Mutating a nanobody against S-adenosylmethionine tRNA ribosyltransferase

The target was a bacterial S-adenosylmethionine tRNA ribosyltransferase.

Target sequence: MNDPRLKLKNAIRTLLDERGDGKTICPSEAARAAAGSDKRGDWEPLMPTVREAAVALAASGEIVITQQGEPVDGRTARGPIRLRRS

Starting nanobody, numbered sequentially along the chain: QVQLVESGGGLVQAGDSLRLSCAASGLTSSIKNMGWFRQAPGREREFVASINVRFGFDYGTDSVKGRFAISRDNAKNTMYLQMNSLKPEDTAVYYCAAGRNPRDEGDYDYWGQGTQVTVSS

This is the structural model for those sequences.
């Protein structure tokens, strides 16, 4: 299966599990991990798809998308967001 | 010690399929990607495809998109390149590589010896 959204959902899940309950990650951490790269040209193009993956995980109740610790709608929020387990 | 051993090359006709394998051992945590490169006679070696060892995200060059698929069996530490609809211009030595970043040849620190793929018209 070559579905980049599924792969990015799995990356988000894994990174949150490793980070621990109540902790957050930012979307760029998932993009860098999925790309296997810290080079901006490799990971930055994944950022829209990471956001789509995060929105899907939030819609299923698996994660919460936050700004300054408060739940937000990941489709409409502006500015930096954080991801955590529900 | 990182070791990469390719297999599966051969002589096939245009339109045929072929699957290359790369058995890996000794991969370290600094290795984030495995990839395939190829070198046709008289040409520089070029990137074909790569796969992230941890999450399976892949990249592929435009000329093989839709025809080649890269995959990895984590349990066997083996990477595969499924090559479909082969064309004479796919004729090359195919190299397995492992490295830090997914697309740049210079970031691949470990290389196999290569396997010949020849596609006759």
């Amino acid at each position: 299966m070559n579905d980049p959204r599924l792969k990015l959902k799995n990356a988000i899940r894994t990174l949150l599990d490793e980070r621990g309950d109540g902790k957050t990650i930012c979307p760029s951490e998932a993009a860098r991990a999925a790309a296997g790269s810290d080079k901006r040209g490799d990971w930055e193009p994944l950022m829209p798809t990471v956001r789509e993956a995060a929105v899907a995980l939030a819609a299923s109740g698996e994660i919460v998308i936050t700004q300054q610790g408060e739940p937000v709608d990941g489709r409409t929020a502006r500015g930096p967001i954080r991801l955590r387990r529900s | 010690q990182v070791q990469l051993v390719e297999s599966g090359g051969g002589l096939v006709q245009a339109g045929d399929s072929l699957r290359l394998s790369c058995a890996a051992s000794g991969l370290t945590s600094s290795i984030k990607n495995m990839g395939w490169f190829r070198q046709a006679p008289g040409r520089e070696r070029e990137f074909v495809a790569s796969i992230n060892v941890r999450f399976g995200f892949d990249y592929g060059t435009d000329s093989v998109k839709g025809r080649f698929a890269i995959s990895r069996d984590n349990a066997k530490n083996t990477m595969y390149l499924q090559m479909n609809s082969l064309k004479p211009e796919d004729t090359a030595v195919y190299y397995c590589a492992a490295g830090r970043n997914p697309r740049d040849e210079g970031d691949y620190d470990y290389w196999g010896q290569g396997t010949q793929v020849t596609v006759s018209s």

All structures and binding outcomes here were predicted by computation, not measured.

In round 1, arginine in place of Asp58 in CDR2 made little difference to predicted binding, and the starting design remained the template. Aspartate had formed a hydrogen bond with target Asn2 and a salt bridge with target Lys7, whereas arginine only rested against Asn2. The tolerated charge reversal suggested that this salt bridge added little.

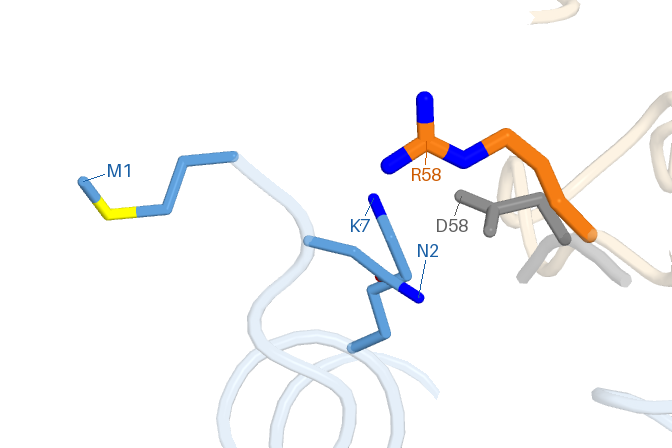
Arginine (orange) in place of binder Asp58 (gray), with target Met1, Asn2 and Lys7 (blue). Here and below, any dashes link polar atoms that lie close in one sampled model; a bond that most other predictions lack is treated as absent in the text.

Round 2 put histidine in place of Arg54 in CDR2, and the prediction placed it below the template. Arginine's salt bridge to target Glu18 disappeared, and histidine found no lasting partner. Shorter and mostly uncharged, it was probably a poor match for the acidic side chain.

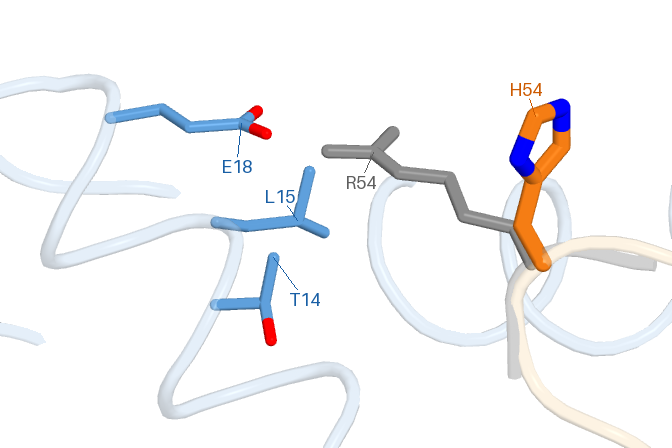
Histidine in place of binder Arg54, with target Thr14, Leu15 and Glu18.

When round 3 put tyrosine in place of Arg54, predicted affinity fell. Tyrosine also gave up the salt bridge to target Glu18 without settling into another contact, suggesting that bulk could not substitute for a positive charge.

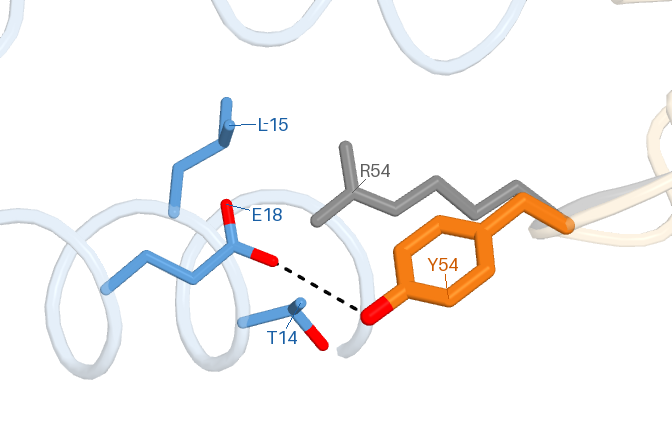
Tyrosine in place of binder Arg54, with target Thr14, Leu15 and Glu18.

In round 4, leucine in place of Phe55 in CDR2 severely hindered modelled binding. Phenylalanine had lain against target Ala11, Thr14, Ala33 and Ala34, small residues that leave room for a broad ring. The leucine complex could not be modelled reliably, so its contacts offered no explanation.

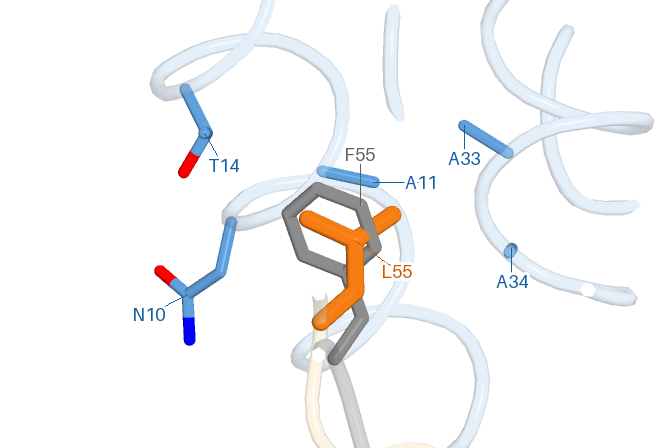
Leucine in place of binder Phe55, with target Ala11, Thr14, Ala33 and Ala34.

In round 5, glutamate in place of Asp58 made the nanobody bind better in the prediction, and the mutation entered the template. Glutamate kept the salt bridge to target Lys7 but lost the hydrogen bond to target Asn2. Its extra methylene may have let the charges meet more comfortably, although the contacts alone did not explain the gain.

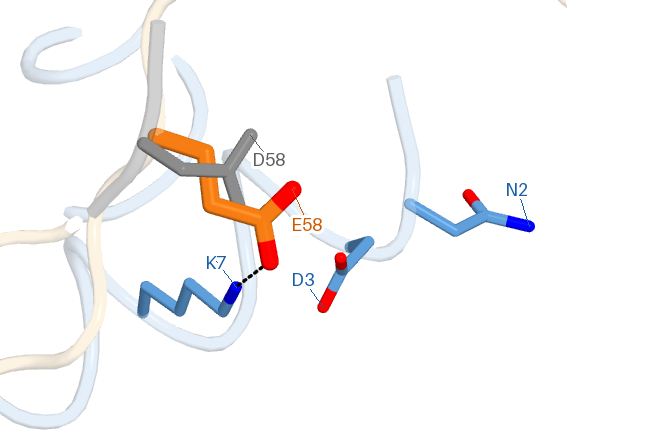
Glutamate in place of binder Asp58, with target Asn2, Asp3 and Lys7.

Round 6 tried arginine in place of Pro102 in CDR3, which was computed to rank below the template. Proline had touched target Ser37 and Asp42; arginine touched Ala35 and Asp42 and hydrogen-bonded to the latter's backbone. Other contacts appeared nearby, but binder Phe57 left target Leu46, and binder Tyr59 lost target Ala35 and Asp42. The compact, rigid proline may have accommodated these neighbours better.

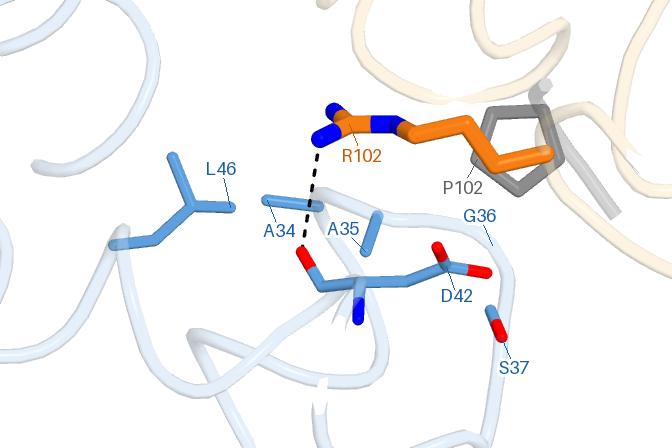
Arginine in place of binder Pro102, with target Ala35, Ser37, Asp42 and Leu46.

With threonine in place of Phe55 in round 7, predicted affinity fell sharply. Threonine touched target Ala11 and Ala34 and hydrogen-bonded to the Ala34 backbone, but no longer reached Thr14 or Ala33. The polar bond apparently could not repay the loss of the ring's coverage.

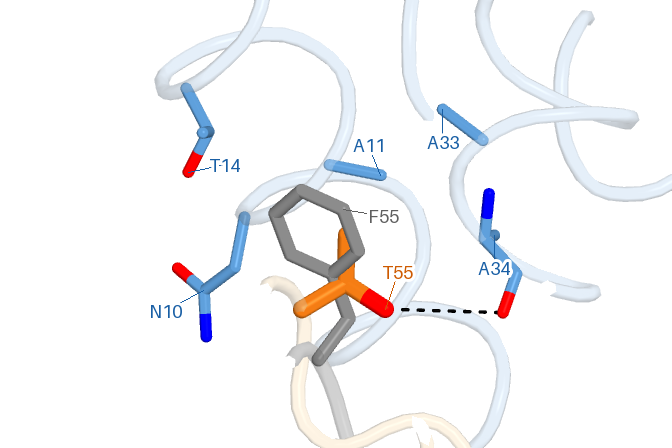
Threonine in place of binder Phe55, with target Ala11, Thr14, Ala33 and Ala34.

In round 8, alanine in place of Glu58 hindered predicted binding. Alanine made no stable contact, and the salt bridge to target Lys7 was gone. Hydrogen bonds from binder Gly56 to target Lys7 and from binder Asn52 to target Ala34 went too, so glutamate may have helped seat the surrounding loop.

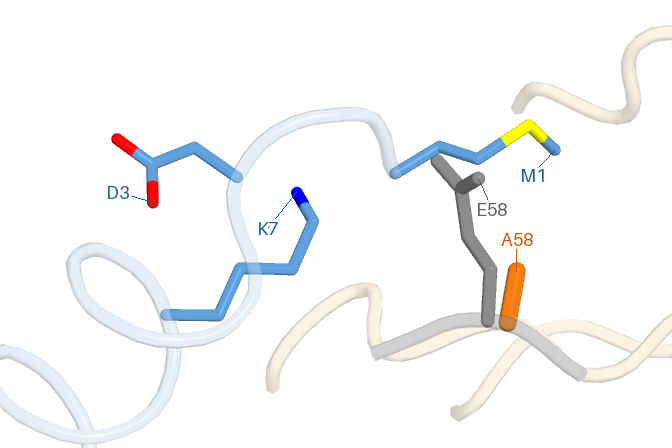
Alanine in place of binder Glu58, with target Met1, Asp3 and Lys7.

In round 9, tyrosine in place of Phe57 in CDR2 made the nanobody a better predicted binder, and it joined Glu58 in the template. Both rings sat against target Pro4, Ala34 and Leu46, while binder Asn33 gained a hydrogen bond to the backbone of target Ala35. The added hydroxyl had no evident partner, so the benefit may have come from a small shift in seating.

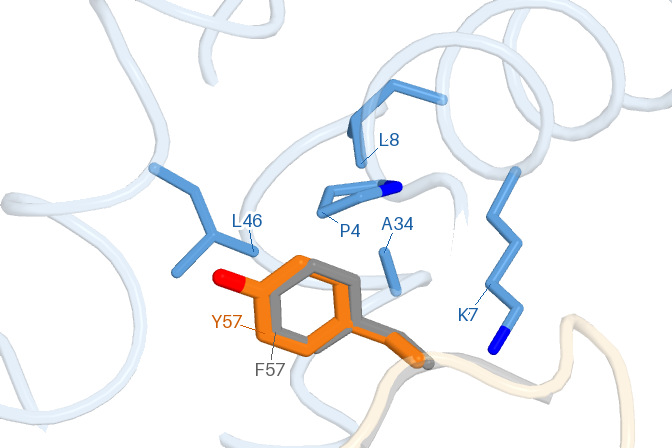
Tyrosine in place of binder Phe57, with target Pro4, Ala34 and Leu46.

Round 10 put valine in place of Gly56 in CDR2, and the calculation placed it far below the template. The backbone hydrogen bond to target Lys7 survived, and binder Tyr57 now touched that lysine. However, binder Asn33, Asn52 and Glu58 lost contacts with target Ala35, Ala34 and Asn2, respectively. Glycine probably allowed a loop shape that branched valine could not easily adopt.

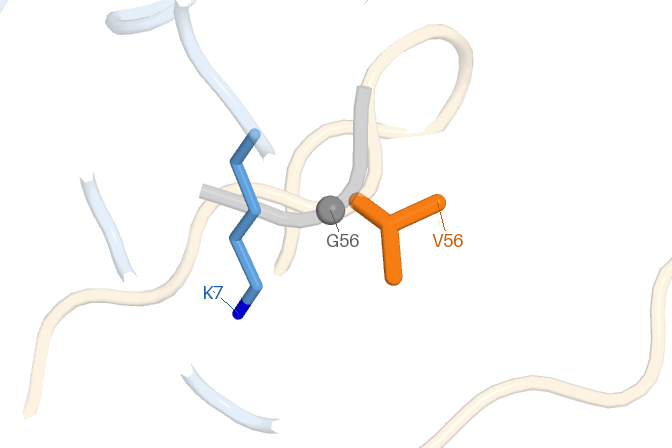
Valine in place of binder Gly56, with target Lys7.

When round 11 put asparagine in place of Lys32 in CDR1, predicted affinity held, and the template kept lysine. Both residues lay against target Gly36. Asparagine added a hydrogen bond to its backbone, while binder Pro102 lost touch with target Ser37. The positive charge seemed dispensable here.

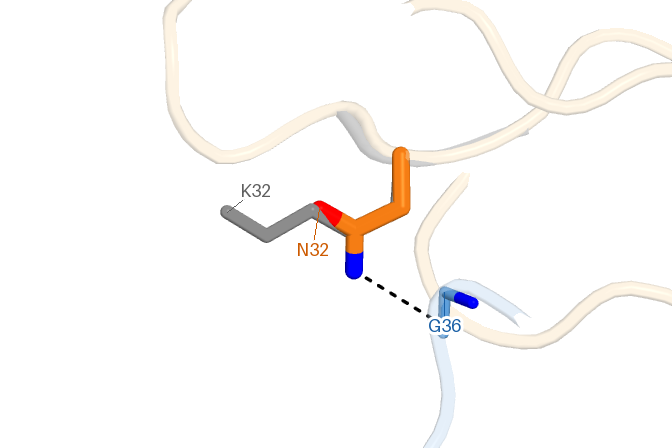
Asparagine in place of binder Lys32, with target Gly36.

In round 12, phenylalanine in place of Tyr59 in CDR2 was about neutral for predicted binding and was not carried forward. Removing the hydroxyl cost a hydrogen bond to the backbone of target Asp42, but the ring stayed on target Ala35 and also met Leu46, perhaps compensating.

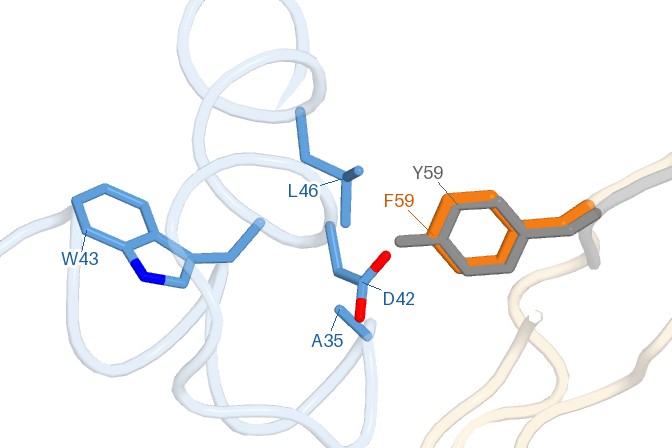
Phenylalanine in place of binder Tyr59, with target Ala35, Asp42 and Leu46.

In round 13, isoleucine in place of Phe55 made the nanobody bind worse in the model. It retained target Ala11, Thr14 and Ala34 but missed Ala33. Binder Asn33 and Asn52 also lost contacts, and binder Glu58 lost its salt bridge to target Lys7. Hydrophobicity without the ring's shape appeared insufficient.

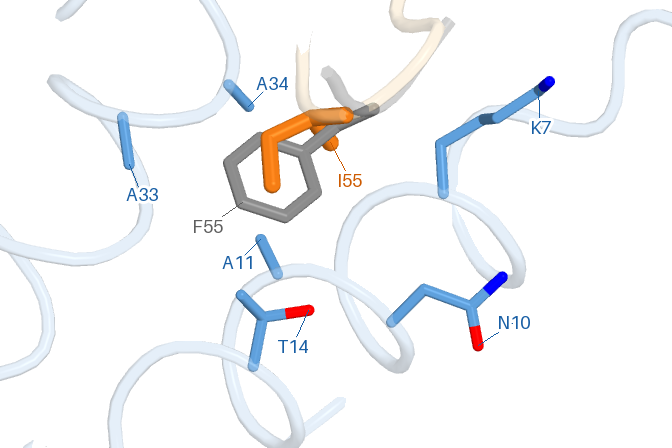
Isoleucine in place of binder Phe55, with target Lys7, Ala11, Thr14, Ala33 and Ala34.

Round 14 tried valine in place of Tyr57, and the prediction put it below the template. Valine still met target Ala34 and Leu46 but not Pro4. Binder Asn33 lost its hydrogen bond to target Gly36, and binder Phe55 came away from target Ala34. Spanning this patch probably required a ring's reach.

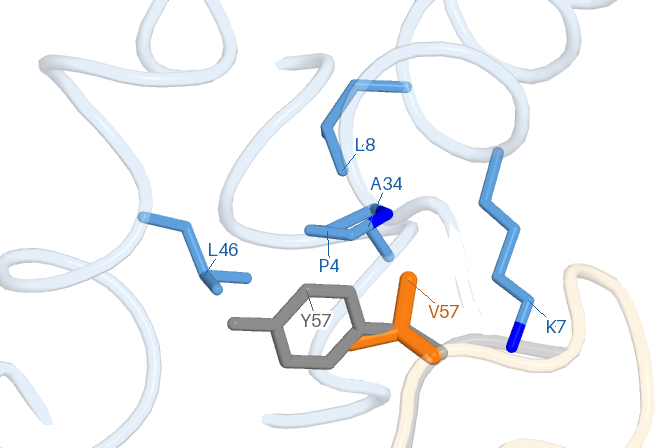
Valine in place of binder Tyr57, with target Pro4, Ala34 and Leu46.

With threonine in place of Tyr59 in round 15, computed affinity dropped. The short side chain held neither target Ala35 nor Asp42, and binder Phe55 again lost target Ala34. Since phenylalanine had been tolerated, the ring seemed to matter more than the hydroxyl.

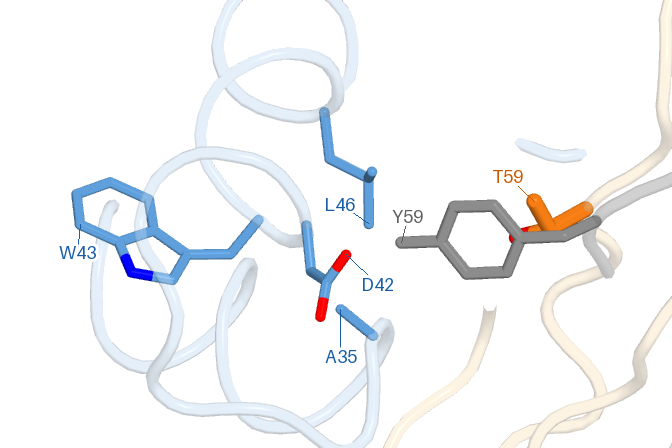
Threonine in place of binder Tyr59, with target Ala35, Asp42 and Leu46.

In round 16, tyrosine in place of Phe55 hindered modelled binding. The ring still covered target Ala11, Thr14, Ala33 and Ala34, but binder Asn33 lost its hydrogen bond to target Ala35, and binder Asn52 stopped packing against target Ala34. Fitting a hydroxyl onto this largely nonpolar patch may have displaced the neighbours.

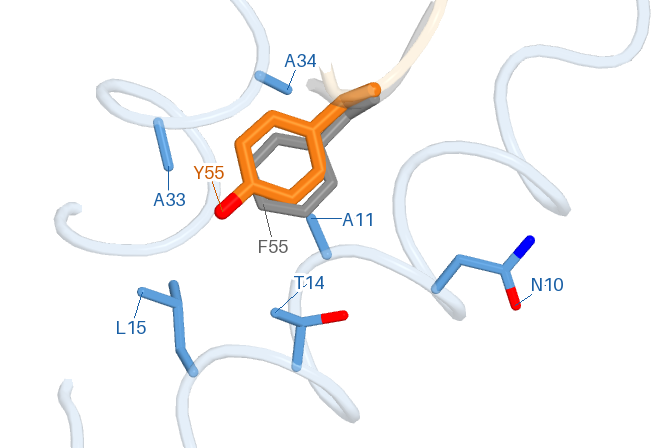
Tyrosine in place of binder Phe55, with target Ala11, Thr14, Ala33 and Ala34.

In round 17, arginine in place of Glu58 made predicted binding worse. Arginine kept touching target Asn2 and added a hydrogen bond to it, but target Lys7 lost both the salt bridge and its hydrogen bond with binder Gly56. Arginine had matched aspartate earlier, which supported the idea that an acid paid off here only with glutamate's reach.

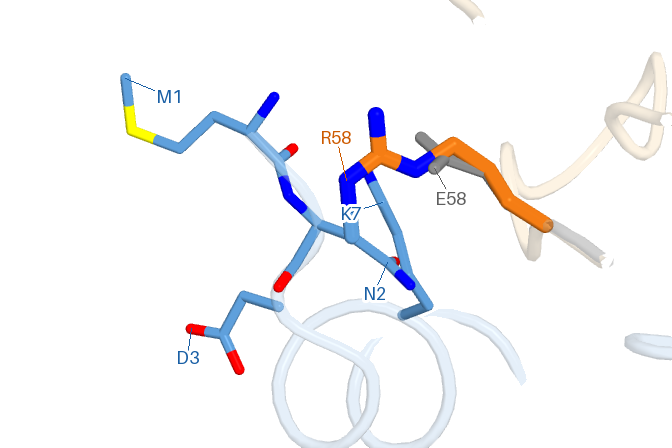
Arginine in place of binder Glu58, with target Asn2 and Lys7.

The best design carried glutamate in place of Asp58 and tyrosine in place of Phe57. It was predicted to bind far better than the starting nanobody, with a confidently modelled interface.

Final sequence: QVQLVESGGGLVQAGDSLRLSCAASGLTSSIKNMGWFRQAPGREREFVASINVRFGYEYGTDSVKGRFAISRDNAKNTMYLQMNSLKPEDTAVYYCAAGRNPRDEGDYDYWGQGTQVTVSS

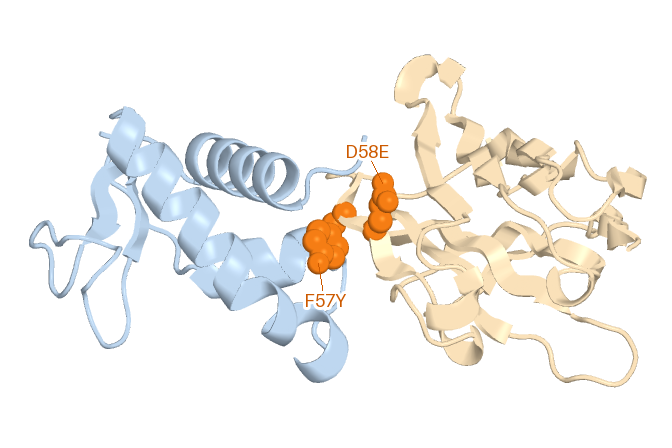
The final complex, with the target pale blue, the binder pale orange, and binder Tyr57 and Glu58 as orange spheres.

The predictions favored a CDR2 with aromatic rings on the target's nonpolar patches: phenylalanine at binder position 55, tyrosine at 57, and either at 59. Around them, they favored glycine at 56 and long, complementary charges, with arginine at 54 facing target Glu18 and glutamate at 58 facing target Lys7. Position 32 accepted lysine or asparagine, while 102 did better with proline than arginine. Binder Asn33 and Asn52 hydrogen-bonded to the target backbone, and CDR3 supplied salt bridges from Arg103 to target Asp42 and from Asp104 and Asp107 to target Lys39, though these positions went untested. The changes to avoid, by these predictions, were replacing the rings with smaller side chains, adding a hydroxyl at 55, putting a branched residue at 56, and giving up Arg54 or Glu58.